# Side-chain changes in a nanobody against a DUF6673 protein

The target was a DUF6673 domain-containing protein from Eubacteriales, possibly a single domain of it: MSLFKFGNLEAEIDFTDVLFLENLEDAKQAMKEEAARVPKTGKTADIIRAQCQCYFNFFDRVIGEGAHEEMFQGKISLNACLDAADELLKFENDEATKLNGRYSEYTIQQHGNRQQRRNYNKQHGKKQNKGNVTYYRNGNR

The starting binder was a 114-residue nanobody: QVQLVESGGGLVQAGGSLRLSCAASGSLSAFGVMGWYRQAPGKQRELVAAIDFFENTNYADSVKGRFTLSRDNAKNTVYLQMNSLKPEDTAVYYCNVSSSRGYWGQGTQVTVSS

Numbering runs sequentially along each chain, without an antibody scheme. All structures and binding effects here came from computer prediction, not laboratory measurement.

The site was mostly helical. The nanobody's CDR1 loop lay against a hydrophobic surface including target M31, F58, L88 and L89. CDR2 reached toward target A35, V38 and Y55, while CDR3 met target L89 and the acidic D86 and E87.

Each variant was built on the running best and compared with it, and its changes were carried forward only if it came out ahead.

## F31L+F53A+Y103W

In CDR1, F31 packed against target K28, M31 and K32. F53 in CDR2 touched target M31, K32 and A35, and Y103 in CDR3 lay on target L89 and N93.

Per the model, these changes probably boosted affinity, and the variant became the running best. L31 reached target F58 and kept the backbone hydrogen bond to target Y55. A53 made little contact, while W103 settled on target D86 and K90. Leucine may have fitted the hydrophobic surface better than a rigid ring, but no change was tested alone.

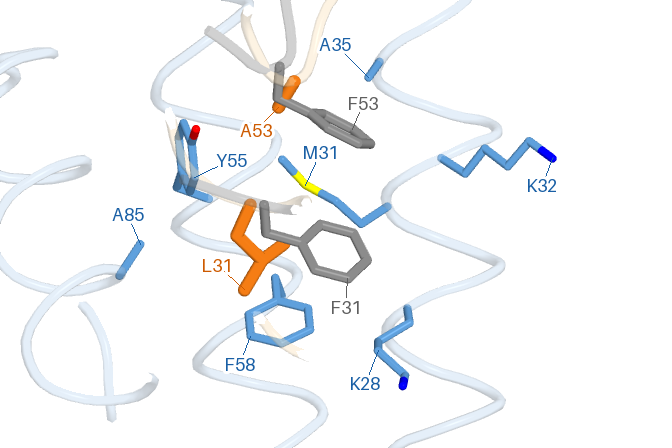
F31L and F53A near target M31, A35, Y55 and F58, with old side chains gray, new ones orange and target residues blue. Here and below, any dashes link polar atoms that lie close in one sampled model; the discussion ignores those that don't recur across predictions.

## V97M

V97 in CDR3 only grazed target L89.

For this binder, V97M was predicted to help binding, and it was carried forward. M97 packed against target L89, and binder L31 gained contact with target A85. Methionine's longer, flexible side chain probably bridged a gap that valine left open.

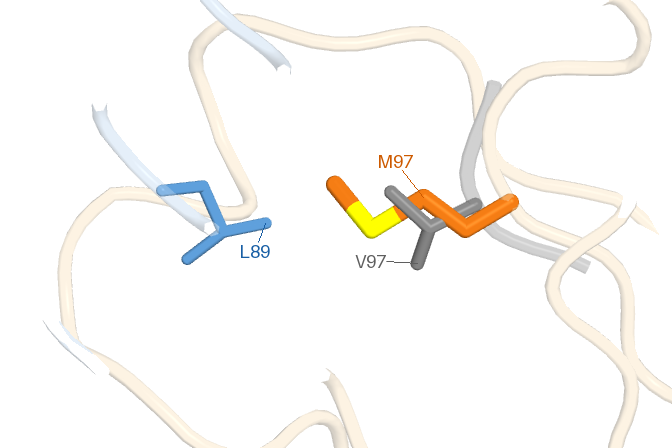
V97M beside target L89.

## L31A+M97V+S98D+S100H

L31 packed against target M31, F58 and A85, and M97 against target L89. In CDR3, S98 hydrogen-bonded to target D86 and S100 brushed target D83.

The combination was a large predicted loss for binding, and the model could not place the nanobody reliably. Shortening two hydrophobic side chains and putting an aspartate near the acidic target D86 were both plausible causes.

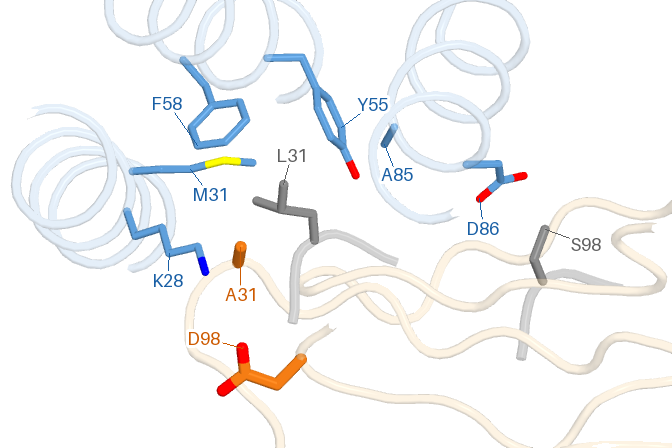
L31A and S98D with target M31, F58, A85 and D86.

## A53I+R101G+W103Y

A53 lay lightly against target M31, A35 and Y55. R101 in CDR3 formed a salt bridge with target E87, and W103 rested on target D86 and K90.

When binding was modelled, the result was a loss relative to the running best. I53 packed against target M31, and Y103 touched target N93 and hydrogen-bonded to the backbone of target L89. G101 made no lasting contact. The new interactions may not have repaid the missing salt bridge and smaller ring.

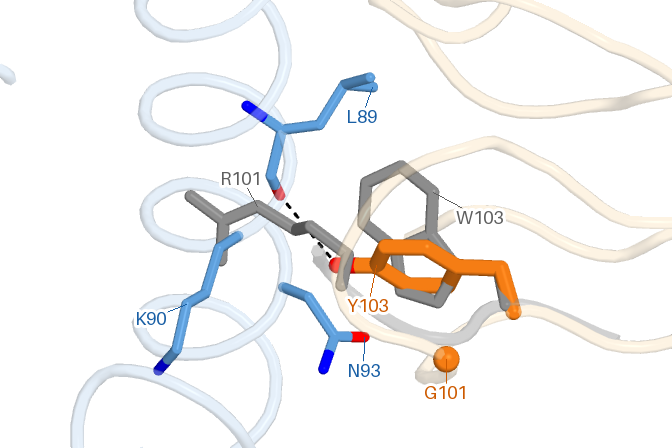
W103Y and R101G near target L89, K90 and N93, with the old binder laid onto the new pose.

## S27R+L31I+V33F+A53L

In CDR1, S27 hydrogen-bonded to target K28 and E92, L31 touched target M31, F58 and A85, and V33 touched target L82. A53 skimmed target M31, A35 and Y55.

The model suggested that this set lowered affinity. The pose shifted, with R27 reaching target F15 and L21 and pairing with target E92, and L53 packing on target M31 and A35. However, I31 lost target M31 and F33 lost target L82. A new salt bridge apparently could not offset the disturbed packing.

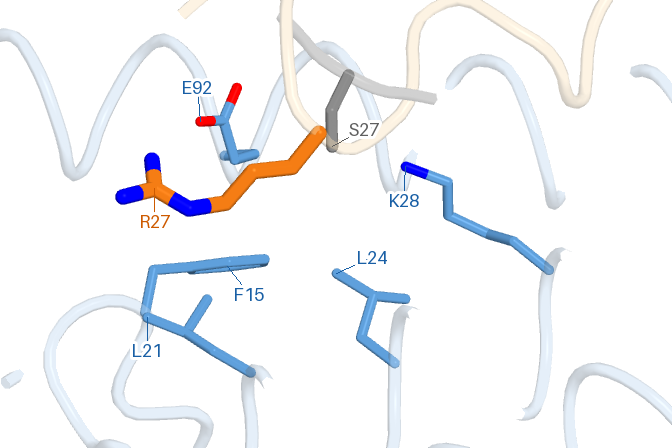
S27R among target F15, L21, L24, K28 and E92.

## L31T

L31 sat against target M31, F58 and A85, with its backbone bonded to target Y55.

In the prediction, L31T greatly hindered binding. T31 kept the backbone bond and still touched target M31 and F58, but no longer target A85. Threonine is shorter and carries a hydroxyl, so it probably filled this greasy space poorly and buried a polar group.

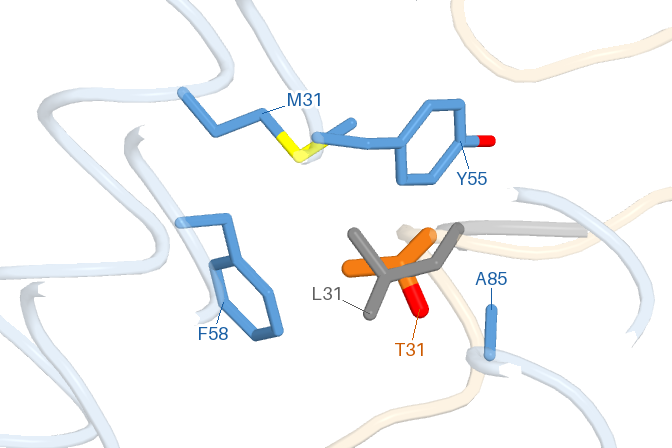
L31T with target M31, Y55, F58 and A85.

## L28F+L31F+F54D+S98E

L28 in CDR1 packed against target K28, L88, L89 and E92, and L31 against target M31, F58 and A85. F54 in CDR2 nestled among target A35, V38, Q51, C54 and Y55. S98 bonded to target D86.

These changes were a heavy computed loss, leaving no trustworthy pose. Likely liabilities included a charge in the largely nonpolar pocket around binder position 54, another near target D86, and crowding from two rings in CDR1.

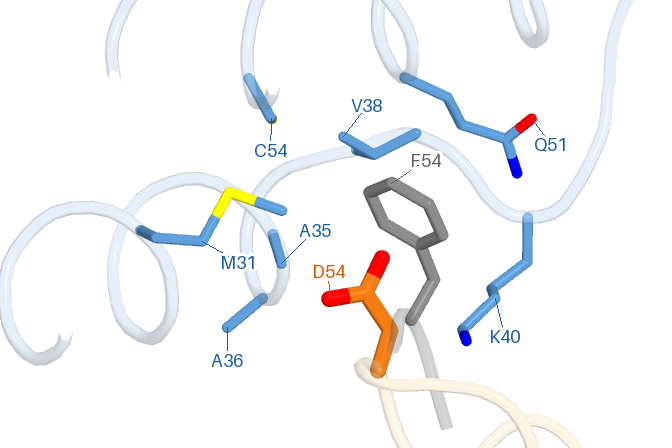
F54D near target A35, V38, Q51 and C54, with the variant laid onto the earlier design's pose.

## R101G

R101 lay along target D86 and E87, forming a salt bridge with the latter.

Predicted binding for this variant fell below the running best. G101 had no stable contact, and binder S25 and S27 lost hydrogen bonds to target N93 and K28. Removing a positive charge from beside an acidic patch probably accounted for some of the cost, here and in A53I+R101G+W103Y.

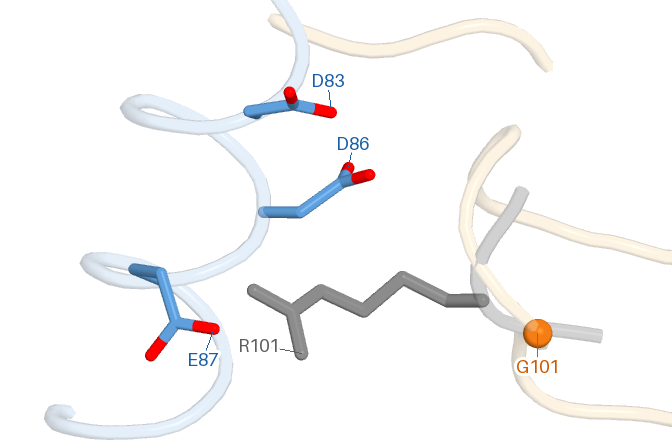
R101G beside target D83, D86 and E87.

## L28I

L28 touched target K28, L88, L89 and E92.

Per the model, L28I probably lowered affinity. I28 kept target L88 and L89 and added target L24, but stopped packing on target K28 and E92. Isoleucine has the same volume as leucine but branches nearer the backbone, so shape probably mattered as well as hydrophobicity.

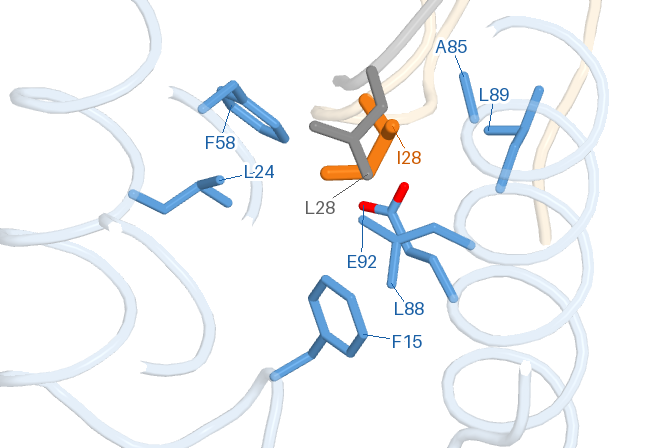
L28I with target L24, L88, L89 and E92.

## S29G+L31Y+F54V+N56M

S29 in CDR1 grazed target L89, and L31 touched target M31, F58 and A85. In CDR2, F54 occupied the pocket between target A35, V38 and Y55, and N56 hydrogen-bonded to target K40.

Together, these changes were expected to hinder binding severely. The pose shifted, and Y31 left target M31 and A85 for target K28, L88, L89 and E92. V54 lost target V38, neither V54 nor M56 bonded to target K40, and G29 contributed little. Tyrosine may have been too large for its place and valine too small.

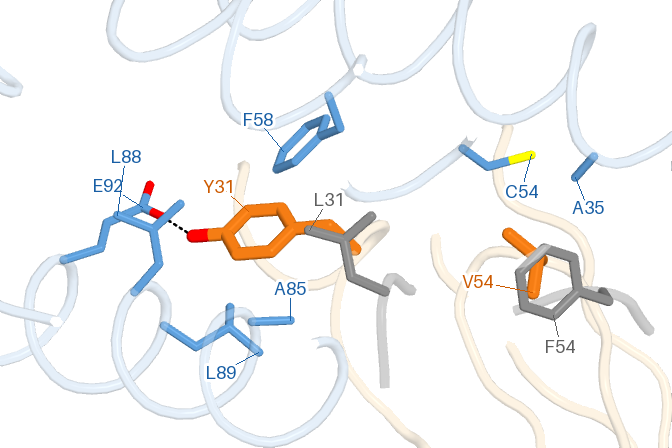
L31Y and F54V with target A35, C54, F58, L88 and E92.

## S27T+L28M+N56E

S27 hydrogen-bonded to target K28 and E92. L28 packed against target L88 and L89 and bonded through its backbone to target E92, while N56 bonded to target K40.

The trio was a large modelled loss for binding. T27 stayed bonded to both partners, but M28 lost its backbone bond, and E56 formed no salt bridge with target K40. These modest differences did not readily explain so steep a drop.

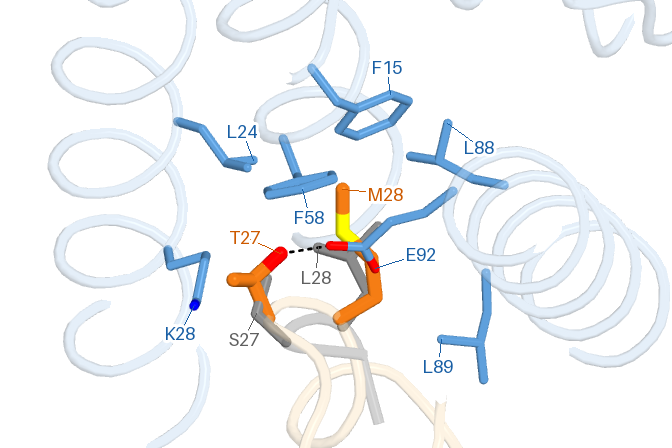
L28M and S27T near target L24, K28, L88, L89 and E92.

## G26D+L31W+F54E

G26 in CDR1 skimmed target L89, E92 and N93. L31 packed against target M31, F58 and A85, and F54 sat among target A35, V38 and Y55.

The computed result was a major loss against the running best, with no dependable placement on the target. Tryptophan may have overfilled its space, glutamate likely suited the nonpolar pocket badly, and aspartate may have been repelled by target E92.

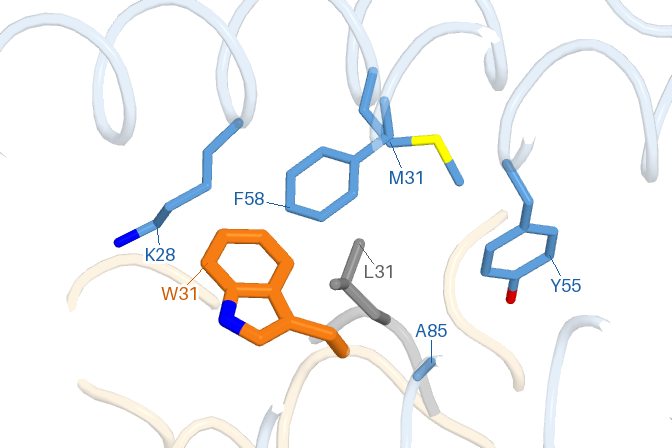
L31W near target M31, Y55, F58 and A85, with the variant laid onto the earlier design's pose.

## S27H+S29F+G32L+R101G

S27 bonded to target K28 and E92, S29 grazed target L89, and G32 in CDR1 had no regular partner. R101 paired with target E87.

According to the model, this set probably raised affinity, and it became the running best. H27 packed against target L21, L24 and E92, with backbone bonds to target K28 and E92. L32 covered target A85 and L89, while F29 and G101 made no persistent contact.

Since R101G alone had been a predicted loss, the CDR1 changes probably supplied the gain by covering more hydrophobic surface, though their shares were unknown. Binder S25 lost its bonds to target N93, as in several rejected variants, so those bonds appeared dispensable.

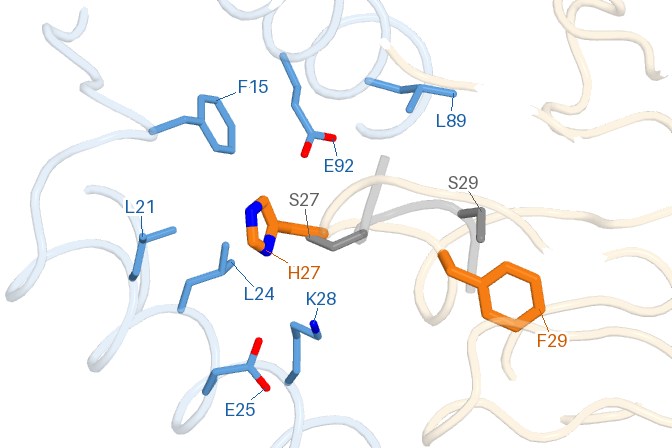
S27H and S29F with target L21, L24, K28, L89 and E92.

## A53I+F54S+N56L+S99R

A53 brushed target M31, A35 and Y55, and N56 brushed target K40 and Q51. F54 filled its pocket beside target C54 and Y55, while S99 in CDR3 bonded to target D86 through both backbone and side chain.

For this binder, the changes were predicted to hinder binding. I53 packed on target M31, A35 and Y55, and L56 on target K40. S54 bonded to target Q51 but lost target C54 and Y55, and R99 traded target D86 for a salt bridge with target D83. The gains probably did not replace a buried ring and the serine's hydrogen bonds.

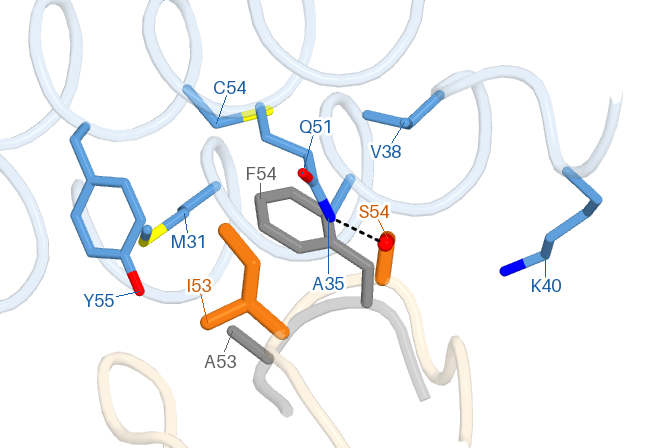
F54S and A53I near target M31, A35, Q51, C54 and Y55.

## L28G+F54L+M97D+S99G

L28 packed against target L88 and L89, and M97 against target L89. F54 sat among target A35, V38 and Y55, and S99 bonded to target D86.

This variant was a large predicted loss, and its pose could not be established with confidence. Stripping hydrophobic cover from target L89 and placing a charge beside it may have contributed, so the result said little about F54L itself.

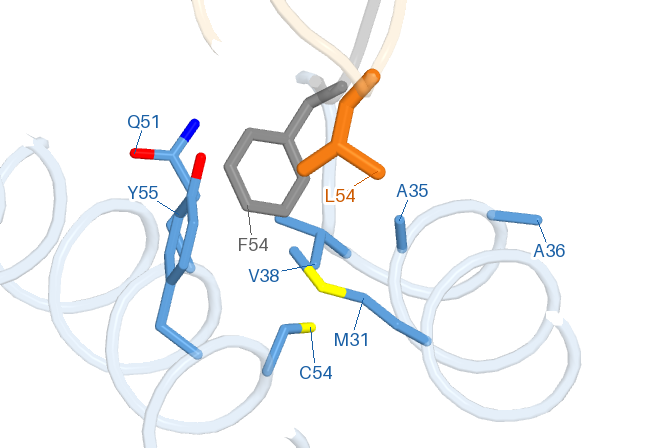
F54L near target A35, V38, C54 and Y55, with the variant laid onto the earlier design's pose.

## L28Y+N56I+S100R

L28 touched target L88 and L89, and N56 lay loosely near target K40 and Q51. S100 now bonded to target D86 through its backbone and hydroxyl.

Modelled binding came out far below the running best. Y28 added contacts with target F58 and E92, but binder H27 lost its backbone bonds and its contact with target L21. R100 left target D86 to pair with target D83, and I56 stayed peripheral. The tyrosine may have pushed CDR1 out of position while CDR3 lost an anchor.

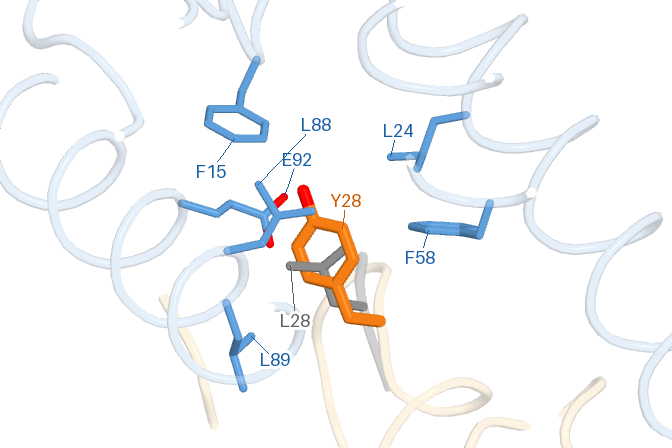
L28Y among target F58, L88, L89 and E92.

## H27S+L31F+A53Y+M97V

H27 packed against target L21, L24 and E92, and L31 against target M31, Y55, F58 and A85. A53 lightly touched target M31, A35 and Y55, and M97 rested on target L89.

Per the model, these changes probably cut affinity sharply. S27 kept only a hydrogen bond to target E92, F31 lost target A85, and V97 no longer held target L89. Y53 packed on target M31 and A35. Three changes restored starting residues, probably undoing earlier packing gains, and of these only position 97 had been compared in isolation.

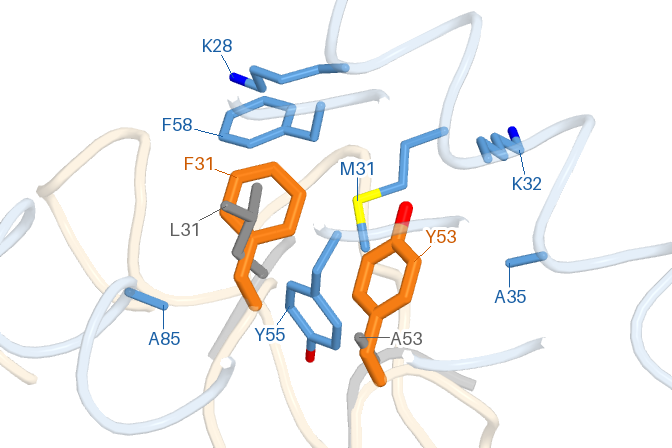
L31F and A53Y with target M31, A35, Y55, F58 and A85.

## G26N

G26 made only glancing contact with target E92.

G26N was a computed loss for binding. N26 packed against target L89, and binder N56 gained a hydrogen bond to target K40, so the contacts did not explain the outcome. Glycine may have allowed a backbone shape that the loop needed.

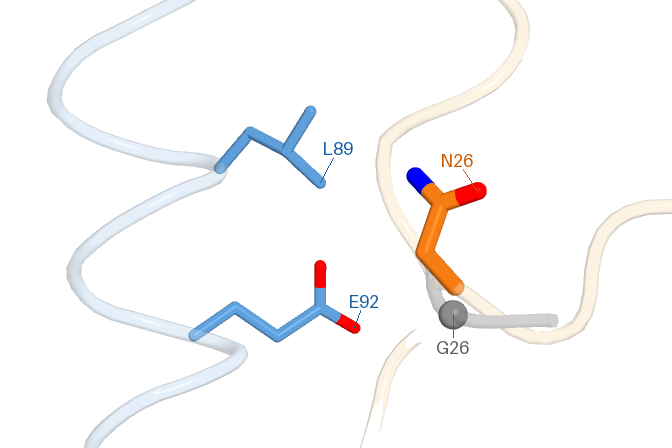
G26N beside target L89 and E92.

## The final design and the target's preferences

The best design overall carried S27H+S29F+F31L+G32L+F53A+V97M+R101G+Y103W. It was predicted to bind far better than the start, with a confidently modelled interface.

Its sequence was: QVQLVESGGGLVQAGGSLRLSCAASGHLFALLVMGWYRQAPGKQRELVAAIDAFENTNYADSVKGRFTLSRDNAKNTVYLQMNSLKPEDTAVYYCNMSSSGGWWGQGTQVTVSS

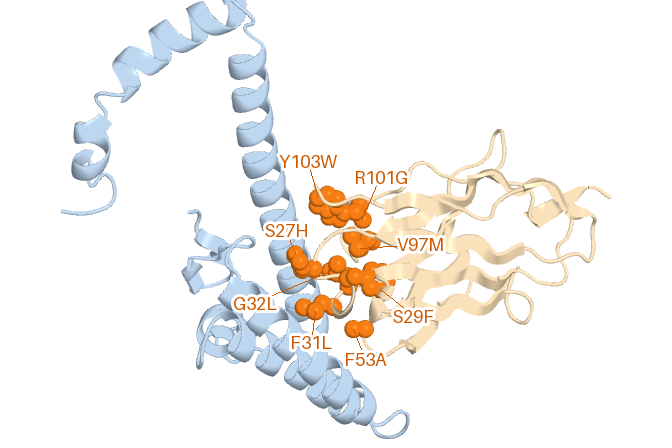
The final complex, with the target pale blue, the binder pale orange and side chains that differ from the start as orange spheres.

The predictions favored close-fitting hydrophobic side chains across the target's helices. Single changes supported binder L31 against target M31, F58 and A85, binder L28 against target L88 and L89, and the long M97 against target L89. Binder H27 and L32 extended this coverage, although they were only tested within a group.

Combined changes also pointed toward keeping the aromatic F54 in the pocket formed by target A35, V38, C54 and Y55, and small hydrogen-bonding serines at binder positions 98 to 100 facing target D86. Glycine was preferred over asparagine at binder position 26. Binder R101 was favorable beside target E87, but the best design did without it.

The predictions argued against a short polar side chain at binder position 31 and isoleucine at 28. More tentatively, they disfavored bulky rings at either position, small or charged replacements for binder F54, and acidic side chains near target D86.